# Designing a minibinder against a FAS1-like dehydratase domain

The target was a FAS1-like dehydratase domain-containing protein from a Dehalococcoidia bacterium, possibly just one domain of it.

Target sequence: MSEKPIISDEFKDKTGVALELGVYEIEKGMLQKFARAIDDPNPLWETIAPPIFIVTIGGEQFGEKLITPMFQDGLLHGSTELEFFQPVRPGDKITVTGKIASIRERSRMAFVTFEISYTNQKHELVARCQQTMIAYHTEKAKND

Its site combined a hydrophobic, largely helical patch (Phe34, Ile38, Trp45, Pro51, Ile52, Val55), an acidic loop (Asp39, Asp40), and a strand from Leu76 to Phe84 that led into another loop.

The starting minibinder had 63 residues: MPPLNRFSLIVSLSDVEQDVRRFLKVVKRDDPHVTITFEVTQDPETGHFRIRIEIVPRKPRRR

The two are predicted to dock like this:
């Protein structure tokens, strides 16, 4: 009984299936609070969201719906790649969707790439993120 | 200054780089055991910005 996969088969069957992670209304106050929190005084952020702001929305749902149930043992963050296509402004409603783009198991590791898409109320893609995580069995789990 | 899309007409590469750098400073503060590298590039044809972030643990550890 030592053939436990690193990623449960139920998640392999969900590859490519988009999951809605939330709809977020963008308010000027939240953008001002974010810019202050990262100490970015750029006056442009008075009128549009700082580009990196986008990563702050949908993360709790991403964690609860995908990360926590999927990864039961050792986990490393590999890389994150973001692309920006449209500005985000106060008043926008951003729908966040996530999917498992691929799962590749090699040796004793699994490389899981997620694709997170950010779409505005006009159904335009404003940003896209690919996040690769590396899962593995720790020494403790291996001995179990 | 490529006028390929509305976003690149509003913000410069430097604006994006500083935004990302300031954010990652906060991330590093909350998780000082990682090494963070990043790169911001701009597609010369489309004007789209691409941010690549790598977060590497300094030492693998028990939880």

Its first helix lay on the patch, and its second strand paired with the target's strand. Every structure and every verdict on binding came from computation, not measurement. Each trial edited the best design so far and was compared with it. Below, residues belong to the binder unless marked as the target's.

## The helix and the paired strand

Trial 1 made Val16Asp + Ile51Gln + Pro57Tyr. Helix residue Val16 had touched target Pro51, while on the strand Ile51 had met target Leu82 and Phe84, and Pro57 target Leu76. The predicted effect was strongly unfavorable for binding. No reliable complex emerged, perhaps because polar groups had entered hydrophobic contacts.

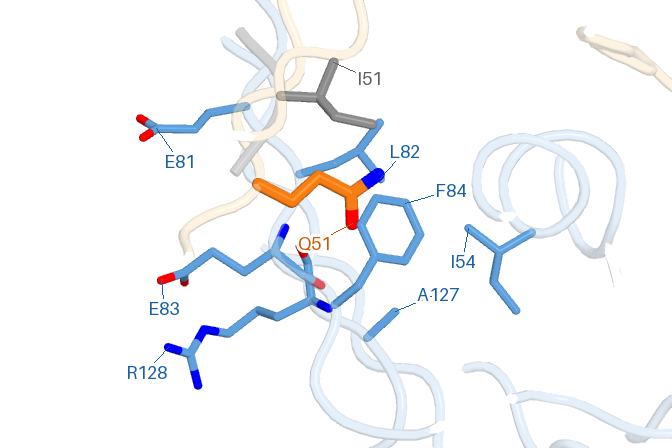
Ile51Gln is overlaid on the earlier pose near target Leu82 and Phe84, with the old side chain gray, the new one orange and target residues blue. Throughout, dashed lines are the polar contacts of just the one model drawn; some don't hold up in repeat predictions, and the text doesn't count them.

Trial 2 made Asp19Arg + Phe23His + Ile53Ser. In the helix, Asp19 had lain near target Asp40 and Trp45, and Phe23 against target Phe34, Ile38, Ile52 and Val55. The Ile53 backbone had paired with target Thr80. Here the edits sharply lowered predicted binding. The binder could not be placed with confidence, possibly because histidine suited the hydrophobic patch poorly.

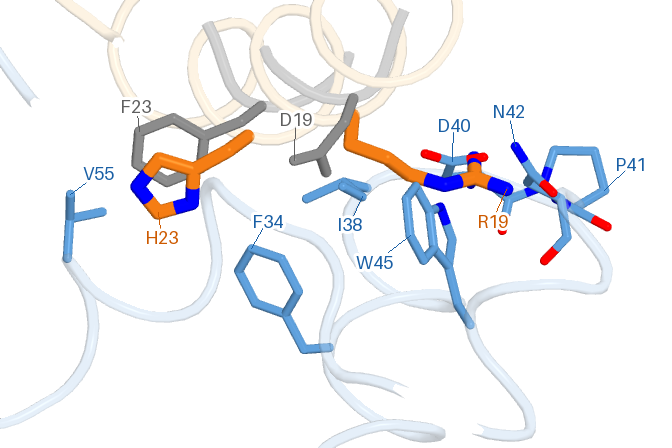
Asp19Arg and Phe23His are overlaid on the earlier pose near target Phe34, Ile38 and Asp40.

Trial 3 made Asp15Glu + Arg50Lys + Arg63Lys. Asp15 had hydrogen-bonded to target Asn42, Arg50 had formed salt bridges with target Glu81 and Glu83, and terminal Arg63 had no lasting partner. The modelled outcome was essentially no change. Glu15 kept the hydrogen bond and Lys50 the bridge to target Glu81, so preserving charge apparently sufficed.

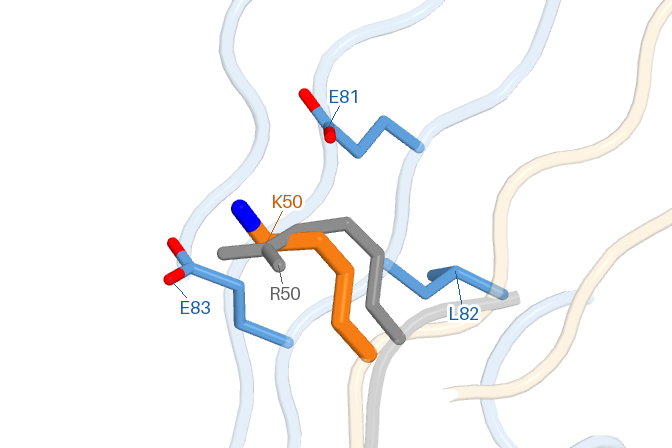
Arg50Lys is shown beside target Glu81 and Glu83.

Trial 4 made Phe23Leu + Phe49Val + Arg50Gln. Phe23 had covered the patch, Phe49 had paired with target Phe84, and Arg50 had bridged the target's glutamates. The computed effect on binding was unfavorable. Val49 kept the backbone pairing, but Leu23 no longer reached target Phe34 or Val55, and Gln50 formed no salt bridges. Either loss could have mattered.

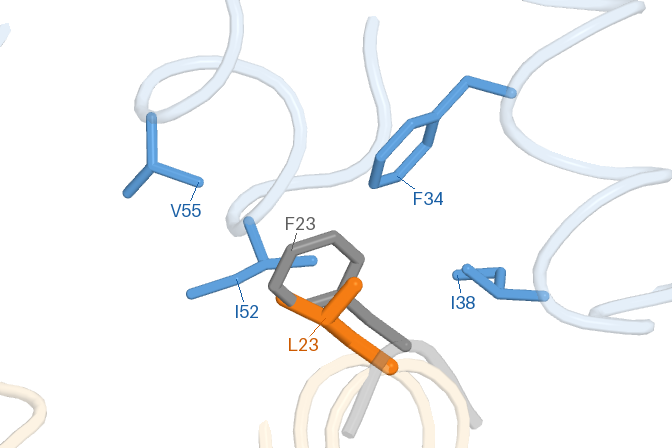
Phe23Leu is shown with target Phe34, Ile38, Ile52 and Val55.

## The amino-terminal loop and its neighbors

Trial 5 made Phe7Tyr + Phe23Arg + Ile53Ser. Loop residue Phe7 had rested on target Pro51, Phe84, Gln86 and Pro87, Phe23 on the patch, and Ile53 alongside target Thr80. Here the edits lowered expected binding. Tyr7 gained a backbone hydrogen bond to target Phe85 but left target Pro51, and Ser53 stayed paired. Arg23 lost target Phe34 and Val55, and its charge probably suited the patch poorly.

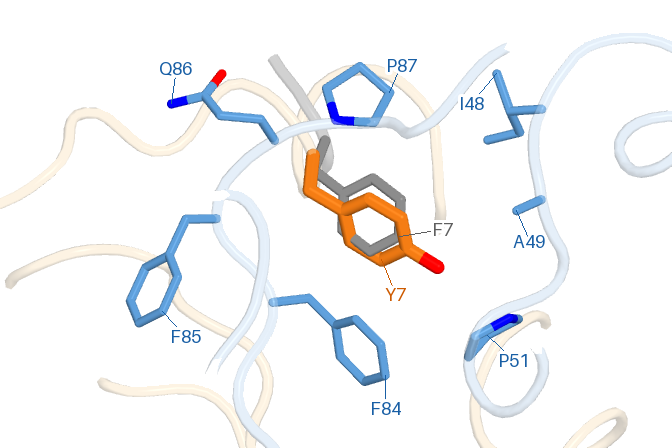
Phe7Tyr is shown near target Pro51, Phe84, Phe85 and Pro87.

Trial 6 made Asp19Arg + Phe49His + Ile53Tyr. Asp19 had sat close to the like-charged target Asp40, while the other two had paired with the target's strand. The predicted outcome for engagement was a loss. Arg19 formed a salt bridge with target Asp40 and the pairing survived, but Asp15 lost target Asn42 and Val20 lost target Ile52. The long arginine may have displaced the helix.

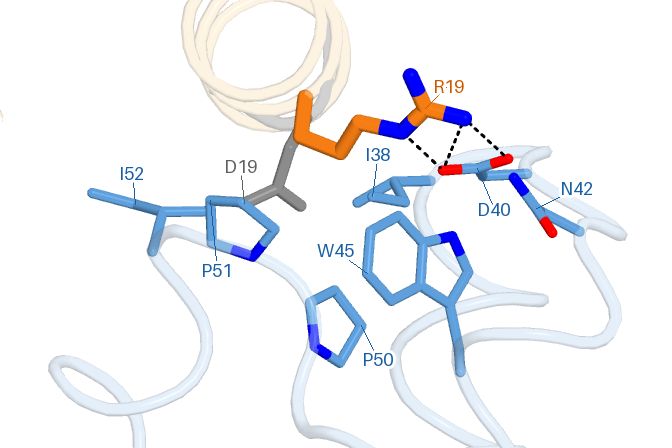
Asp19Arg is shown near target Asp40, Asn42 and Trp45.

Trial 7 made Phe7Trp alone, where the loop met target Pro51, Phe84, Gln86 and Pro87. The predicted effect was favorable for binding, and this became the best design so far. Trp7 kept the same partners, probably covering them more fully with its larger ring. Elsewhere, Ile10 reached target Ile48, and Asp19 traded contacts with target Pro51 and Ile52 for a hydrogen bond to target Trp45.

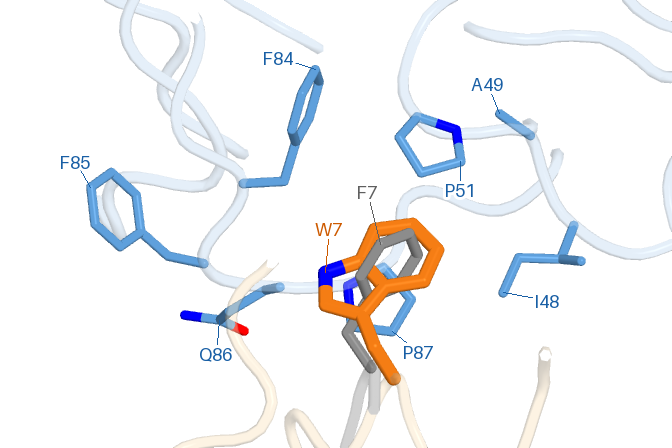
Phe7Trp is shown with target Pro51, Phe84, Gln86 and Pro87.

## The acidic residues and the hydrophobic patch

Trial 8 made Arg50Lys alone, at the strand's salt bridges to target Glu81 and Glu83. Here the edit kept modelled binding about steady. Lys50 touched both but bridged only target Glu81, suggesting that the double bridge was dispensable.

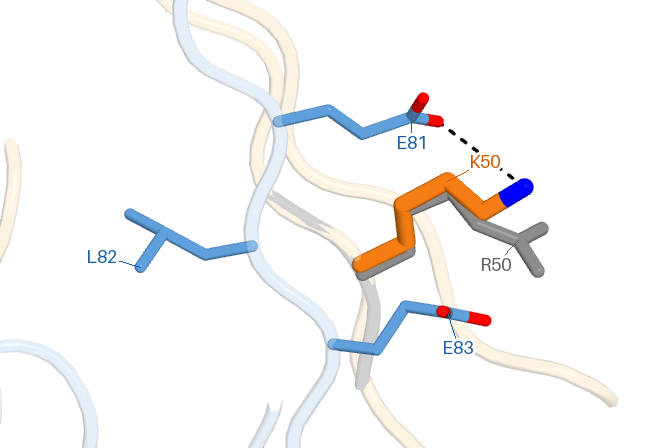
Arg50Lys is shown with target Glu81, Leu82 and Glu83.

Trial 9 made Asp19Glu + Phe49Tyr + Arg50Glu. Asp19 had touched target Asp40, Trp45 and Pro50, Phe49 target Phe84, and Arg50 the target's glutamates. The computed outcome was a large loss of engagement. No dependable pose remained. Repulsion between Glu50 and those glutamates was a plausible cause, though it was not tested alone.

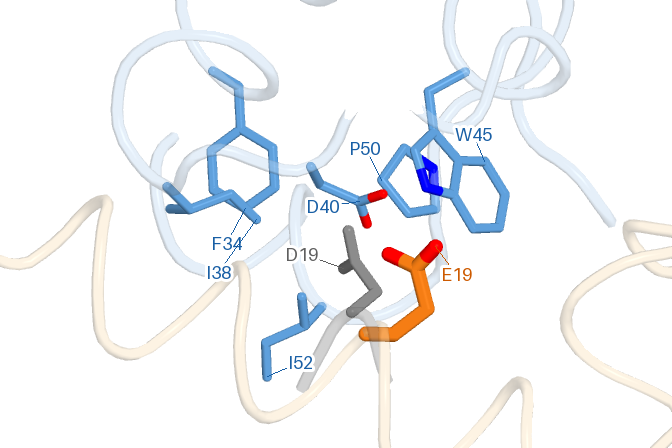
Asp19Glu is overlaid on the earlier pose near target Asp40 and Trp45.

Trial 10 made Phe23Tyr, adding a hydroxyl to the ring that lay on target Phe34, Ile38, Ile52 and Val55. The predicted effect on binding was unfavorable. Tyr23 kept all those partners, although Asp19 lost its hydrogen bond to target Trp45. The ring's own contacts did not explain the result.

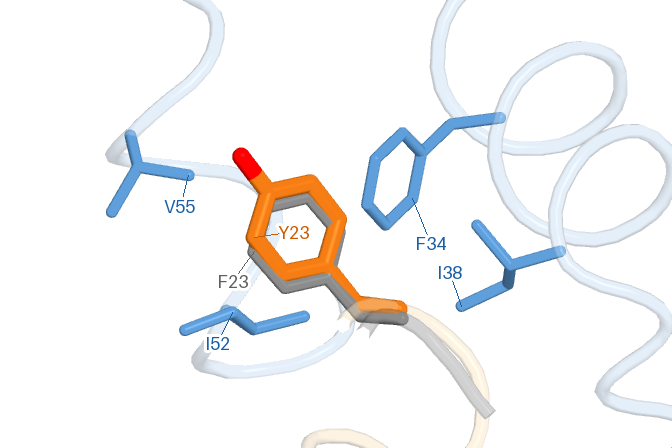
Phe23Tyr is shown among target Phe34, Ile38, Ile52 and Val55.

Trial 11 made Phe23Leu + Phe49Met + Arg50Lys, changing residues that had met the patch, target Phe84 and the target's glutamates, respectively. Here the edits lowered computed binding. Met49 preserved the old contacts, while Leu23 again fell short of target Phe34 and Val55. Because Arg50Lys alone had been neutral, the smaller side chain at 23 was the likeliest cause.

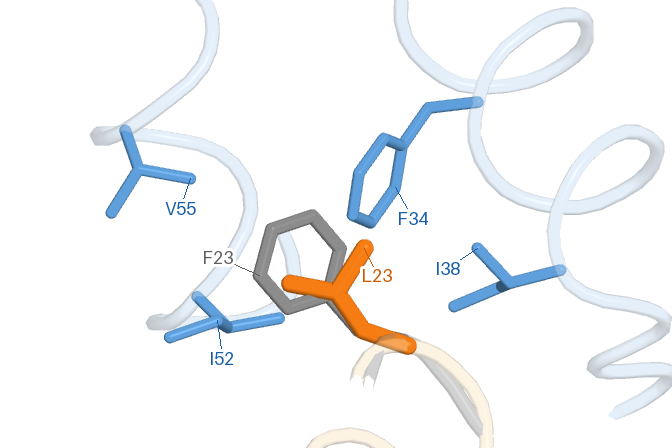
Phe23Leu is shown beside target Phe34, Ile38, Ile52 and Val55.

Trial 12 made Leu4Tyr + Phe23Gln + His48Asn. Loop residue Leu4 had lacked a stable partner, Phe23 had covered the patch, and strand residue His48 had touched target Phe85. The modelled outcome was a large loss. Tyr4 made a backbone hydrogen bond to target Arg89 and Asn48 kept its partner, but Gln23 lost target Ile38 and Val55, while Asp15 and Asp19 left target Trp45. A polar amide on the patch probably loosened the helix.

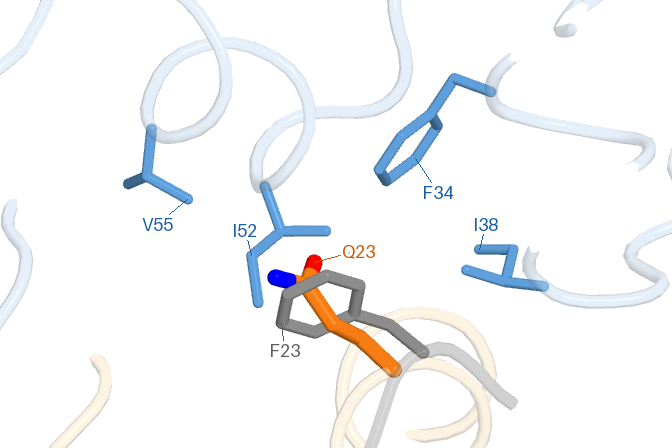
Phe23Gln is shown with target Phe34, Ile38, Ile52 and Val55.

Trial 13 made Arg6Pro + Asp19Ala + Phe23Tyr. Loop residue Arg6 had made no lasting contact, Asp19 had lain against target Asp40 and Trp45, and Phe23 on the patch. The expected effect was favorable for binding, and all three edits were carried forward. Pro6 met target Pro87, Ala19 retained target Trp45, and Tyr23 spanned the patch. Since Phe23Tyr alone had been unfavorable, the gain probably came from relieving charge repulsion at 19, from the proline contact, or both.

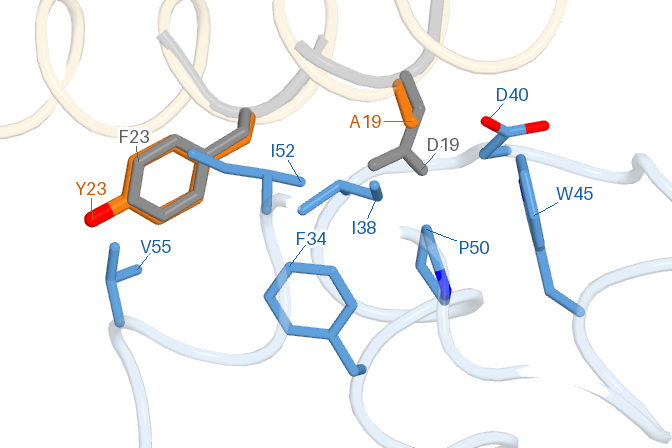
Asp19Ala and Phe23Tyr are shown near target Phe34, Asp40, Trp45 and Ile52.

## The strand's side chains and the flanking regions

Trial 14 made Leu9Gly + His48Tyr + Arg52Asp. Loop residue Leu9 had no regular partner, His48 had touched target Phe85, and Arg52 had formed a salt bridge with target Glu81. Here the edits raised predicted binding, and all three were kept. Gly9 remained out of contact, Tyr48 stayed on target Phe85, and Asp52 now faced a like charge. Better aromatic packing, or a new hydrogen bond from Trp7 to the backbone of target Phe84, may have outweighed that repulsion.

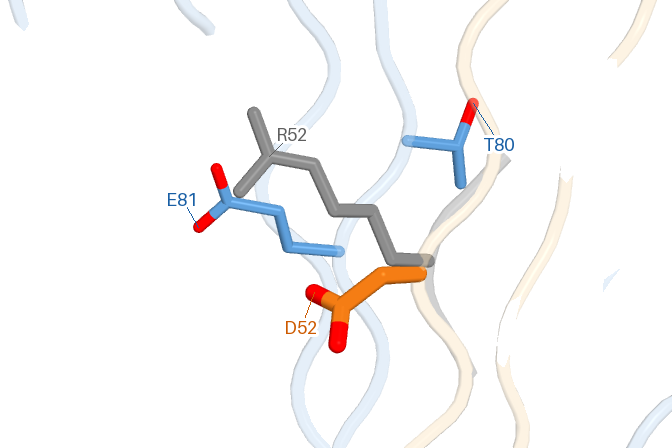
Arg52Asp is shown beside target Thr80 and Glu81.

Trial 15 made Arg50Trp, replacing the residue that bridged target Glu81 and Glu83. The computed outcome for engagement was a loss. Trp50 merely leaned on target Glu83, suggesting that bulk could not substitute for positive charge.

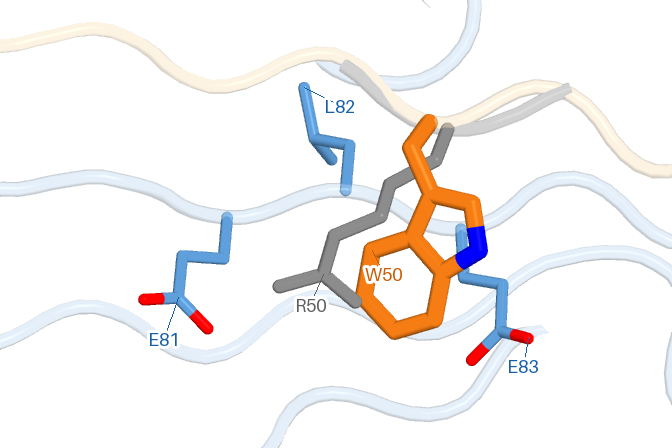
Arg50Trp is shown with target Glu81 and Glu83.

Trial 16 made Ile10Val + Val11Ala + Tyr23Phe. In the loop, Ile10 had touched target Ile48, and Val11 target Trp45 and Ile48, while Tyr23 had covered the patch. The predicted effect was roughly neutral for binding, and the edits were not kept. Val10 added target Pro87, Ala11 only grazed the target, and Phe23 retained the patch. Either ring seemed workable here, although opposing effects could have cancelled.

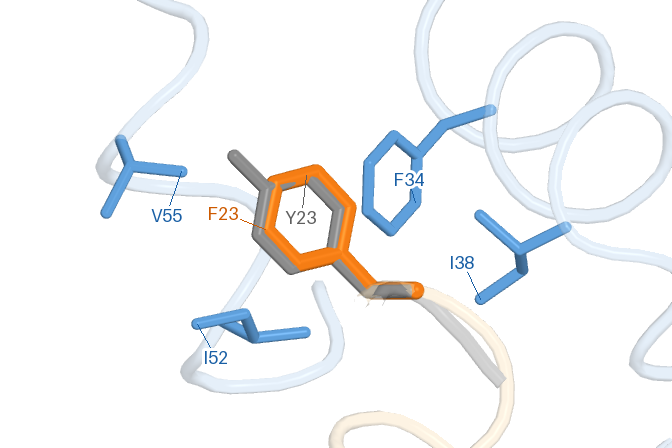
Tyr23Phe is shown among target Phe34, Ile38, Ile52 and Val55.

Trial 17 made Phe49Val + Ile51Gly + Ile53Leu, at residues paired with target Phe84, Leu82 and Thr80, respectively. Ile51 had also nestled against target Ile52, Leu82 and Phe84. Here the edits greatly lowered modelled binding. No convincing complex formed, perhaps because glycine both removed that packing and made the strand more flexible.

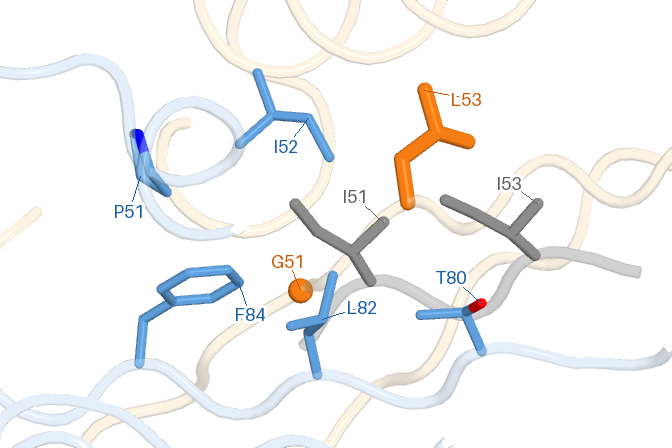
Ile51Gly and Ile53Leu are overlaid on the earlier pose near target Thr80, Leu82 and Phe84.

Trial 18 made Arg62Ser, at a tail position with no persistent target contact. The expected outcome was essentially no change. Ser62 also found no partner, which probably explained the indifference.

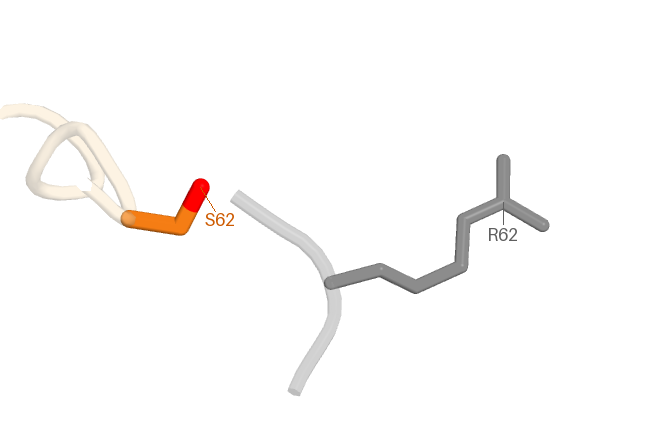
Arg62Ser is shown with the old binder overlaid on the new pose and no target residue near enough to draw.

Trial 19 made Ile51Asn + Ile53Phe + Glu54Pro. Ile51 had met target Ile52, Leu82 and Phe84, Ile53 had paired with target Thr80, and Glu54 had brushed target Gly78 and Ser79. The predicted effect was strongly unfavorable for binding. The binder's placement became uncertain. Asparagine likely suited its hydrophobic surroundings poorly, and proline may have distorted the strand.

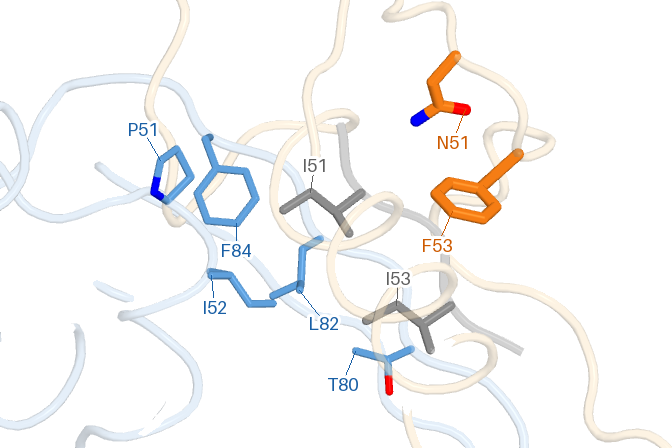
Ile51Asn and Ile53Phe are overlaid on the earlier pose near target Ile52, Thr80 and Leu82.

## The whole interface

The overall best design came from trial 14 and was predicted to bind far better than the start. It carried Arg6Pro + Phe7Trp + Leu9Gly + Asp19Ala + Phe23Tyr + His48Tyr + Arg52Asp.

Final sequence: MPPLNPWSGIVSLSDVEQAVRRYLKVVKRDDPHVTITFEVTQDPETGYFRIDIEIVPRKPRRR

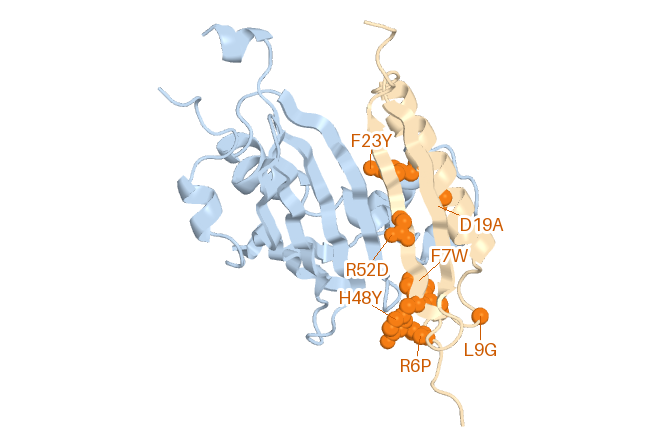
The final complex is shown with the target pale blue, the binder pale orange and the side chains that differ from the start as orange spheres.

The predictions favored a binder that held this target with a loop, a helix and a strand. In the loop, they favored tryptophan at 7 against target Pro51 and Phe84 through Pro87, the only gain traced to a single edit. In the helix, they favored phenylalanine or, in some settings, tyrosine at 23 to span the hydrophobic patch. Small, uncharged alanine at 19 accompanied a gain, as did Pro6 and Tyr48, though none was tested alone.

Along the strand, they favored backbone pairing through 49, 51 and 53, hydrophobic isoleucine at 51, and arginine or lysine at 50 facing target Glu81 and Glu83. The changes to avoid, inferred mostly from combined edits, were leucine or a strongly polar residue at 23, loss of the positive charge at 50, and glycine or a polar side chain at 51.